An isoleucine lies at the heart of this site, in a hydrophobic patch bordered by basic side chains. The target is a phage gp6-like head-tail connector family protein from Piscirickettsia, and the binder is an 86-residue minibinder. All structures and outcomes here are computed, not measured, so real binding may differ.

Target: MIDLTRLKSHLRIEDHSEDDYLEFILAAALQAAEDYLDRVIVNNTDDLEAIENSVLINKSIEIAILMSAGHFYENRESTSTLTVKEVPMSTHFLLNPHRYLSV

Starting binder: SIHMTEEEVQKVKERLLRVVQEDNNKKAIKMVRRIMKEVPMPDELEDLFNELIEALEEGDENETLDIMIEIFELLGRLLMAALAAQ

The two are predicted to dock like this:
Amino acid sequence: MIDLTRLKSHLRIEDHSEDDYLEFILAAALQAAEDYLDRVIVNNTDDLEAIENSVLINKSIEIAILMSAGHFYENRESTSTLTVKEVPMSTHFLLNPHRYLSV
Amino acid sequence: SIHMTEEEVQKVKERLLRVVQEDNNKKAIKMVRRIMKEVPMPDELEDLFNELIEALEEGDENETLDIMIEIFELLGRLLMAALAAQ
Repeated sequence: MIDLTRLKSHLRIEDHSEDDYLEFILAAALQAAEDYLDRVIVNNTDDLEAIENSVLINKSIEIAILMSAGHFYENRESTSTLTVKEVPMSTHFLLNPHRYLSV
Repeated sequence: SIHMTEEEVQKVKERLLRVVQEDNNKKAIKMVRRIMKEVPMPDELEDLFNELIEALEEGDENETLDIMIEIFELLGRLLMAALAAQ
């Protein structure tokens, strides 16, 4: 699963001043992806089998999460009262093949 | 070679998505080279695809994904430019 170190590497962030905020952003990006999929993203086959609407994490989902996190991070200052926790439209083609009840 | 049509952008996106799902890096490189041969693209996109091939050759999974993200983001901008030209 994507961790803080991976997100910071993707965003080219080397200091630690925003770590708590970046953890929040990463959690928001994961939740936004799960909301779009209407599925729970899991990282192992035991959870995949145990959770009916789950999907195993893959490269397409990982890219979508990183793109979403990057968008959330870059837009954090645009509105202080409106935090959009939806995946950007640009990620839809990565996520659509994995949506629940879709084939 | 400077402008991509909406159709060309969507074709590249669809083919790159197949590259994303390919676990064999040697096969992924062949797929990328085919995209570059079959679809005319601006220099910036071509440069990113060449960087992608290099990352795949090195087996650097994180760099590979980061470059794929850059390409998808550029394709989004190219799509908006193609639609605006209508």

Binder Val20 on helix 1 and Leu65, Met68, Ile69 and Phe72 on helix 4 surround that isoleucine, Ile63. Binder Asn62 and Asp66 hold target Arg6, with Asp66 also hydrogen bonding to target His10. Every change is made to the binder, starting from the running best.

## Variant 1

Introducing V20I/D66N/I69L sharply lowers predicted affinity, and no reliable bound arrangement emerges. Two side chains against target Ile63 change shape while the charge paired with target Arg6 disappears; any of these could be responsible.

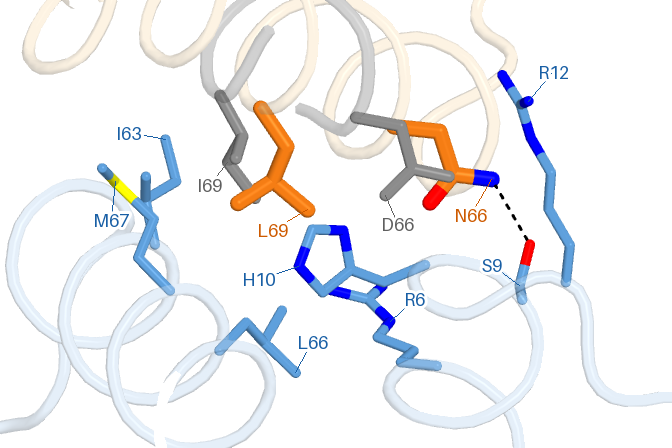
I69L and D66N near target Arg6, His10 and Ile63, with old side chains gray, new ones orange and target residues blue. Throughout, dashed lines are the polar contacts of just the one model drawn; the text follows the consensus of the predictions, so the two can differ.

## Variant 2

With Q21R/D66V, modelled binding drops. Binder Arg21 loses the hydrogen bond to target Ser60, and Val66 rests against target Ser9 instead of bonding to Arg6 and His10. A small nonpolar contact seems a poor substitute for those polar links.

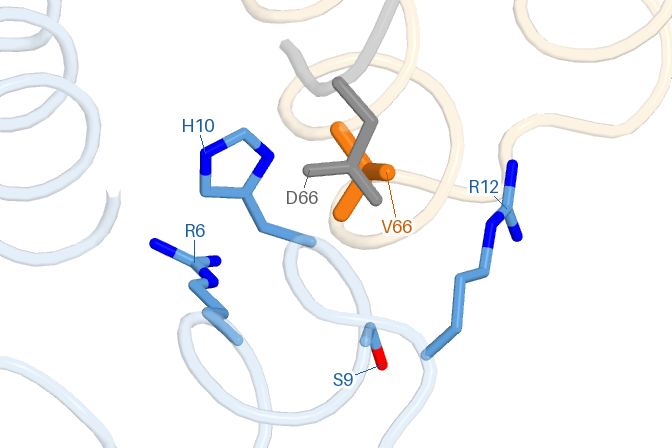
D66V near target Arg6, Ser9 and His10.

## Variant 3

For L17F/L65F, the prediction is strongly unfavorable. The leucines touch target Leu94, Lys59 and Ile63, but with phenylalanines the binder cannot be placed with confidence. One or both rings may be too bulky.

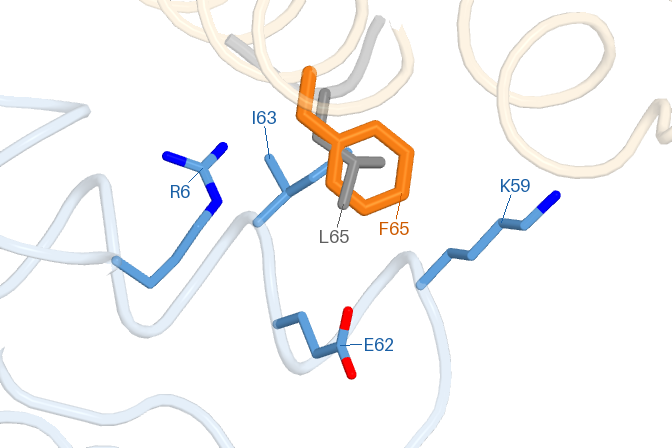
L65F near target Lys59, Glu62 and Ile63.

## Variant 4

The binder with Q21E/F72Y is predicted to roughly match the running best, which stays. Binder Tyr72 keeps target Met67, Phe93 and Leu94 but leaves Ile63, while Glu21 gives up the hydrogen bond to target Ser60. The hydrophobic patch apparently tolerates an added hydroxyl.

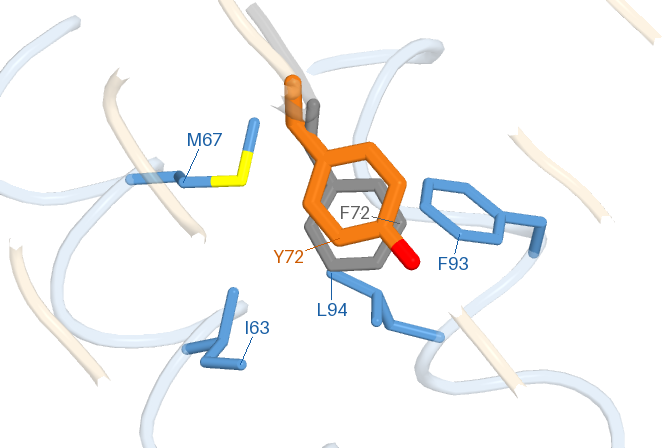
F72Y near target Ile63, Met67, Phe93 and Leu94.

## Variant 5

Introducing N62H/L65M/E73D lowers expected affinity. Binder His62 keeps the backbone hydrogen bond to target Arg6 but loses the side-chain one, a plausible cost. Binder Met65 shifts from target Lys59 toward Glu62 and Leu66, and position 73 remains peripheral.

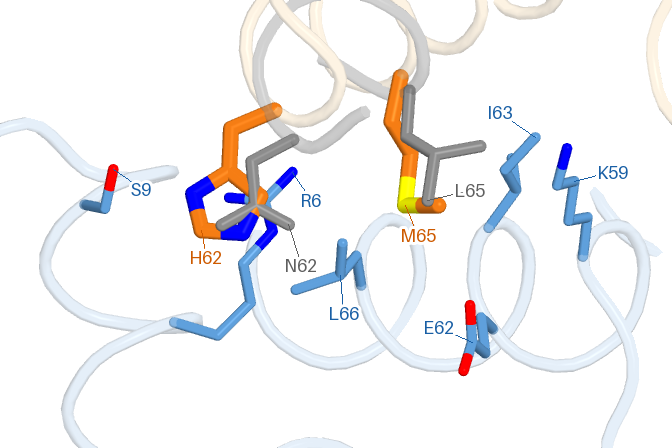
L65M and N62H near target Arg6, Lys59, Glu62 and Leu66.

## Variant 6

With V20N/D66W, computed binding falls steeply, leaving no trustworthy complex. Binder Asn20 puts a polar amide where valine meets target Ile63, and Trp66 cannot form a salt bridge with target Arg6. Both look like chemical mismatches.

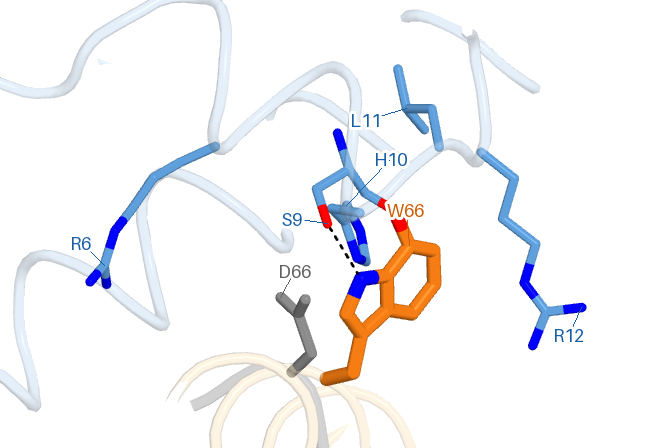
D66W near target Arg6, His10 and Arg12.

## Variant 7

For E51D/F72L, the predicted effect is favorable, and both changes carry forward. Binder Leu72 still covers target Met67, Phe93 and Leu94, though no longer Ile63. Position 51, on helix 3, makes no lasting target contact either way. The contacts do not explain the gain.

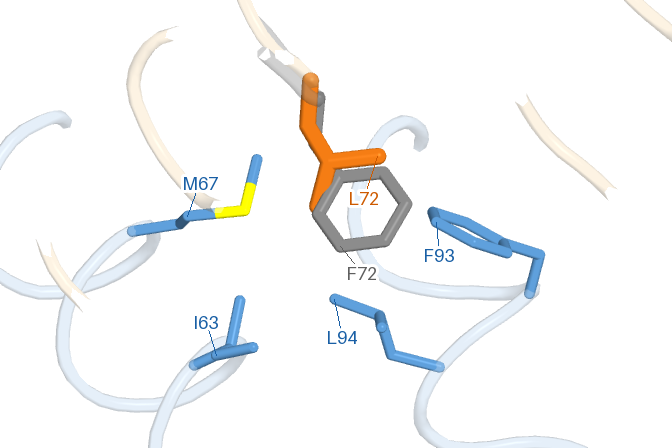
F72L near target Ile63, Met67, Phe93 and Leu94.

## Variant 8

The binder with K13Y/L72M is expected to fall far short of the running best. Tyr13 on binder helix 1 gains a hydrogen bond to the backbone of target Ser90, but Met72 loses target Phe93. Contacts with target Lys59, Ser60 and Glu62 also go, suggesting a wider disturbance that outweighs the new bond.

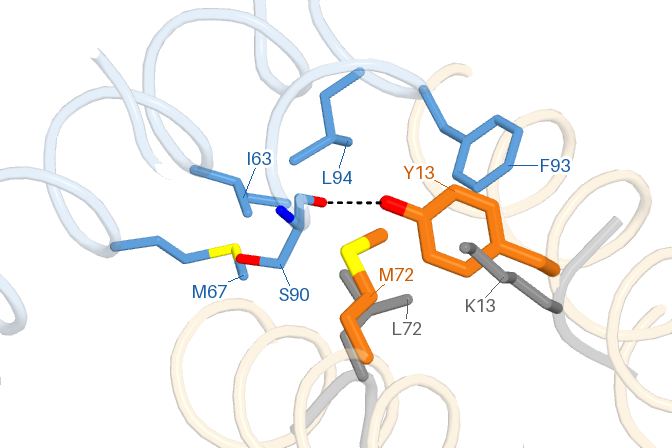
L72M and K13Y near target Met67, Ser90 and Phe93.

## Variant 9

Introducing D66M/M68R/E73M greatly reduces predicted affinity, and the binder's placement becomes uncertain. Likely causes are the lost salt bridge to target Arg6 and a charged arginine replacing the methionine against target Ile63. Binder Glu73 has no consistent contact to lose.

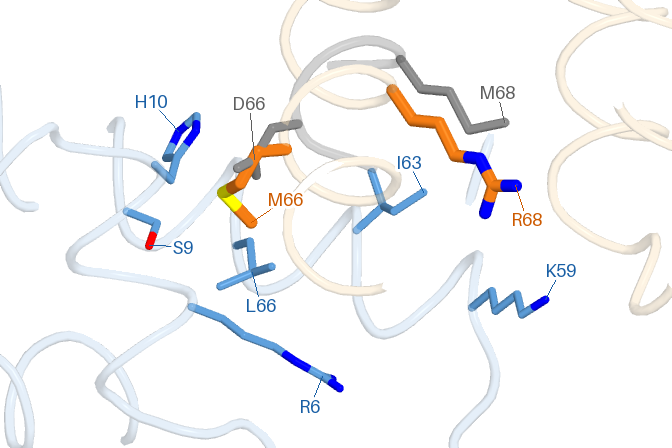
D66M and M68R near target Arg6, His10 and Ile63.

## Variant 10

With R15M/L65T/G76D, modelled binding rises, and all three changes are kept. Where glycine offered no stable contact, Asp76 on binder helix 4 hydrogen bonds to the backbone of target Met89 and Ser90 and to the serine's side chain. A carboxylate suits such a cluster of donors. Binder Lys13 and Leu72 also pick up target Ser90, and binder Met80 reaches target Met89.

Binder Thr65 trades leucine's packing for a hydrogen bond to target Lys59, which loses its links to binder Glu22 and Asp23. Position 15 stays off the interface. Asp76 is a plausible contributor, but its effect is not isolated.

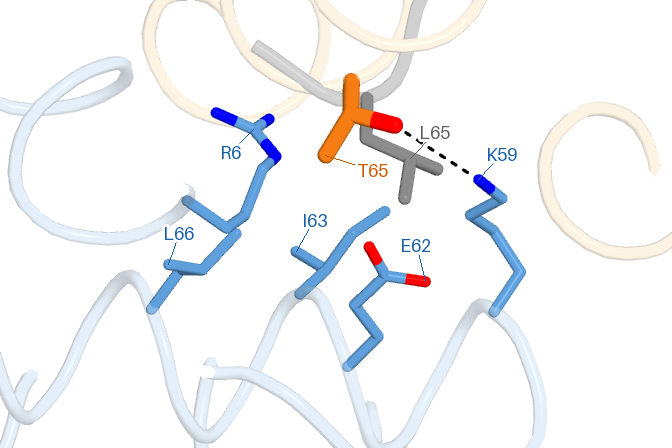
L65T near target Lys59, Glu62 and Ile63.

## Variant 11

For E14S/L72R/D76N, the computed verdict is heavily unfavorable, with no dependable structure to inspect. Binder Arg72 would bring charge against target Met67 and Leu94, Asn76 removes the carboxylate facing target Ser90, and Ser14 may be too short for target Phe93.

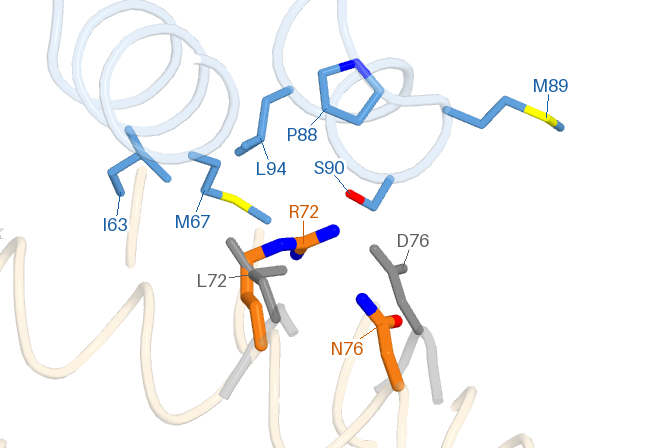
L72R and D76N near target Met67, Met89, Ser90 and Leu94.

## Variant 12

The binder with V20F/D66R is predicted to trail the running best by a wide margin. Binder Arg66 abandons target Arg6 and His10 and lies beside target Arg12, where like charges probably repel. Binder Asn62 also loses contacts with Arg6, while Phe20 swaps target Lys59 and Ser60 for Leu94.

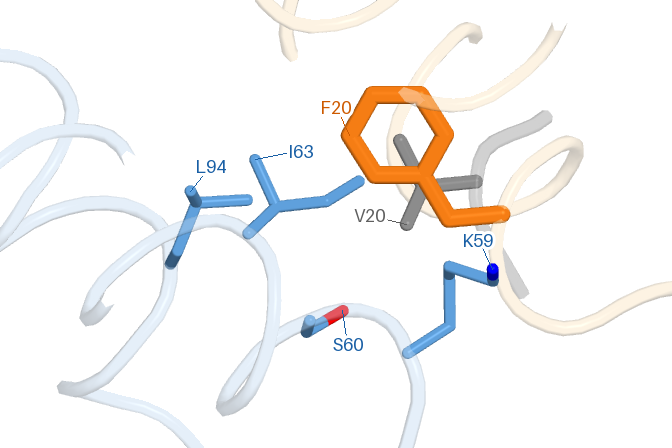
V20F near target Lys59, Ser60, Ile63 and Leu94.

## Variant 13

Introducing L17V/L79I/M80R lowers computed affinity. Binder Val17 still meets target Phe93, but toward the end of helix 4, Ile79 loses target Met89 and Arg80 only grazes it. Poorer hydrophobic cover for that methionine may explain the decline.

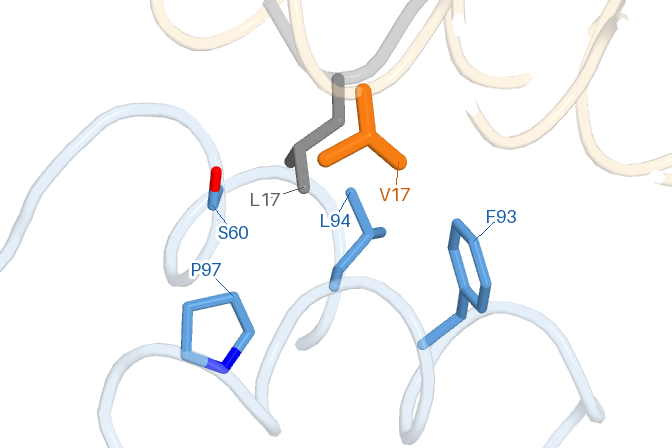
L17V near target Phe93 and Leu94.

## Variant 14

With I69V/L72F, predicted binding rises, giving a new running best. Binder Val69 keeps target His10, Ile63 and Met67 but releases Leu66, and the restored Phe72 adds target Phe93 to leucine's contacts. Binder Thr65 exchanges its bond to target Lys59 for contact with target Glu62. Since the opposite swap at 72 was part of an earlier gain, the preferred size there may depend on its neighbors.

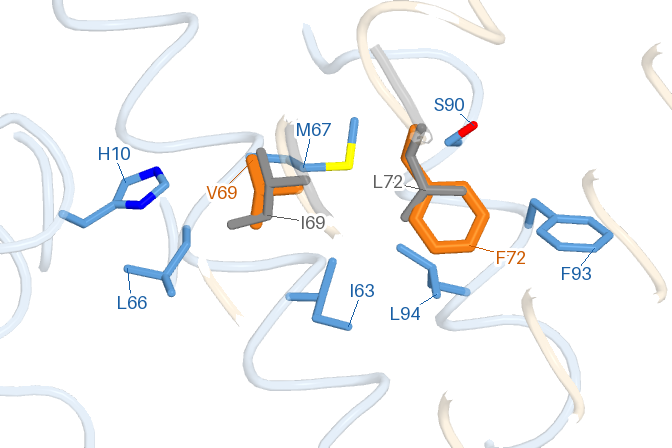
L72F and I69V near target His10, Ile63, Met67 and Phe93.

## Variant 15

For K13P/F72L/E73Q, the prediction is strongly unfavorable. Binder Pro13 loses the hydrogen bond to target Ser90 and may distort helix 1. Binder Leu72 falls short of target Phe93, and Asp76 loses much of its hold on target Met89 and Ser90. Position 73 remains marginal.

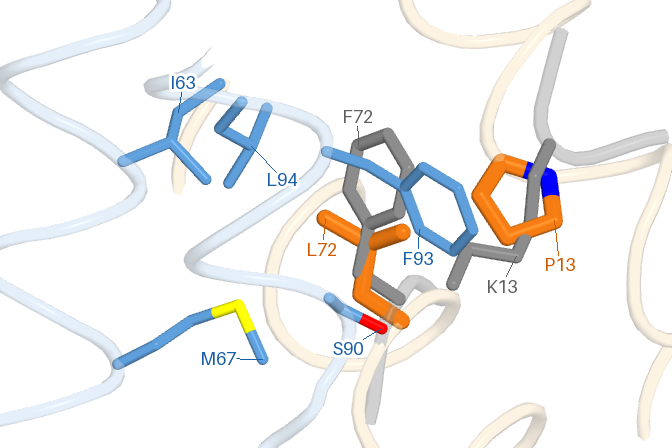
F72L and K13P near target Met67, Ser90 and Phe93.

## Variant 16

The binder with E14W/E63L/D76E is expected to underperform the running best. Binder Glu76 reaches target Pro88 but loses the backbone bond to Ser90, perhaps because it is too long, and binder Lys13 also lets go of that serine. Trp14 keeps target Phe93, and Leu63 sits off the interface. A new salt bridge from binder Glu70 to target Arg12 does not compensate.

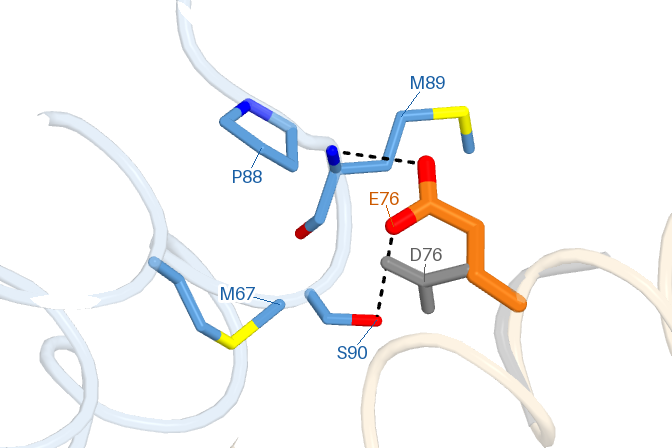
D76E near target Pro88, Met89 and Ser90.

## Variant 17

Introducing N62Q/D76I/M80V cuts modelled affinity sharply. Binder Ile76 cannot make aspartate's hydrogen bonds to target Met89 and Ser90, Val80 no longer reaches that methionine, and Gln62 loses the side-chain bond to target Arg6. Both ends of the interface appear to suffer.

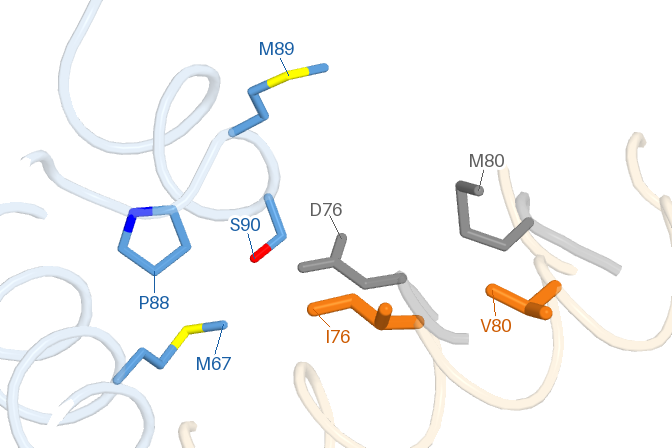
D76I and M80V near target Met89 and Ser90.

## Variant 18

With D66E/E73S, predicted binding drops. Binder Glu66 keeps target His10 but loses the salt bridge to Arg6, and binder Asn62 loses that arginine too. Position 73 still only brushes target Met67, and binder Glu70 pairs with target Arg12. Length seems to matter at 66 even when charge is preserved.

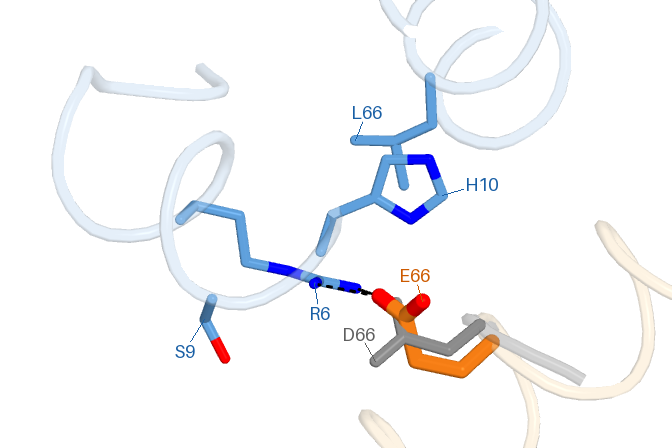
D66E near target Arg6 and His10.

## Variant 19

For K13L/Q21H, the computed effect is unfavorable. Binder Leu13 stays against target Phe93 but lacks the amine that bonds to target Ser90, which may be the cost. Binder His21 only skims target Asn58, Ser60 and His98.

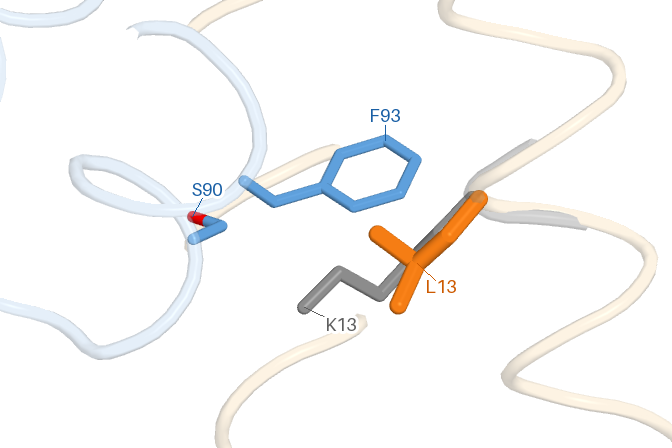
K13L near target Ser90 and Phe93.

## What the predictions favor

The overall best is variant 14, predicted to bind far better than the start. It carries R15M/E51D/L65T/I69V/G76D, with position 72 back at phenylalanine.

Final binder: SIHMTEEEVQKVKEMLLRVVQEDNNKKAIKMVRRIMKEVPMPDELEDLFNDLIEALEEGDENETTDIMVEIFELLDRLLMAALAAQ

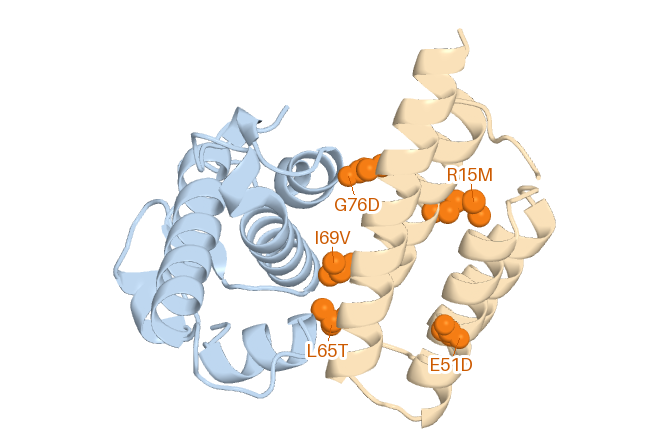
The final complex, with the target pale blue, the binder pale orange and side chains that differ from the start as orange spheres.

The predictions favor a hydrophobic center with a short acidic side chain at each end, although changes always come in groups, so individual preferences are inferred. At one end, binder Asp66 and Asn62 hold target Arg6, and Asp66 also engages target His10. At the other, binder Asp76 accepts hydrogen bonds from target Met89 and Ser90, supported by binder Lys13 on the serine and Leu79 and Met80 on the methionine.

Between them, binder Val20, Met68 and Val69 provide nonpolar cover for target Ile63, while binder Phe72 spans target Met67, Phe93 and Leu94, with Glu14 and Leu17 of helix 1 also against Phe93. Leucine can serve at 72 in some settings, and threonine is accommodated at 65. The predictions argue against replacing either aspartate, even with glutamate, or giving up Lys13. They also discourage charge at binder 68 or 72 and bulkier or polar side chains at 20.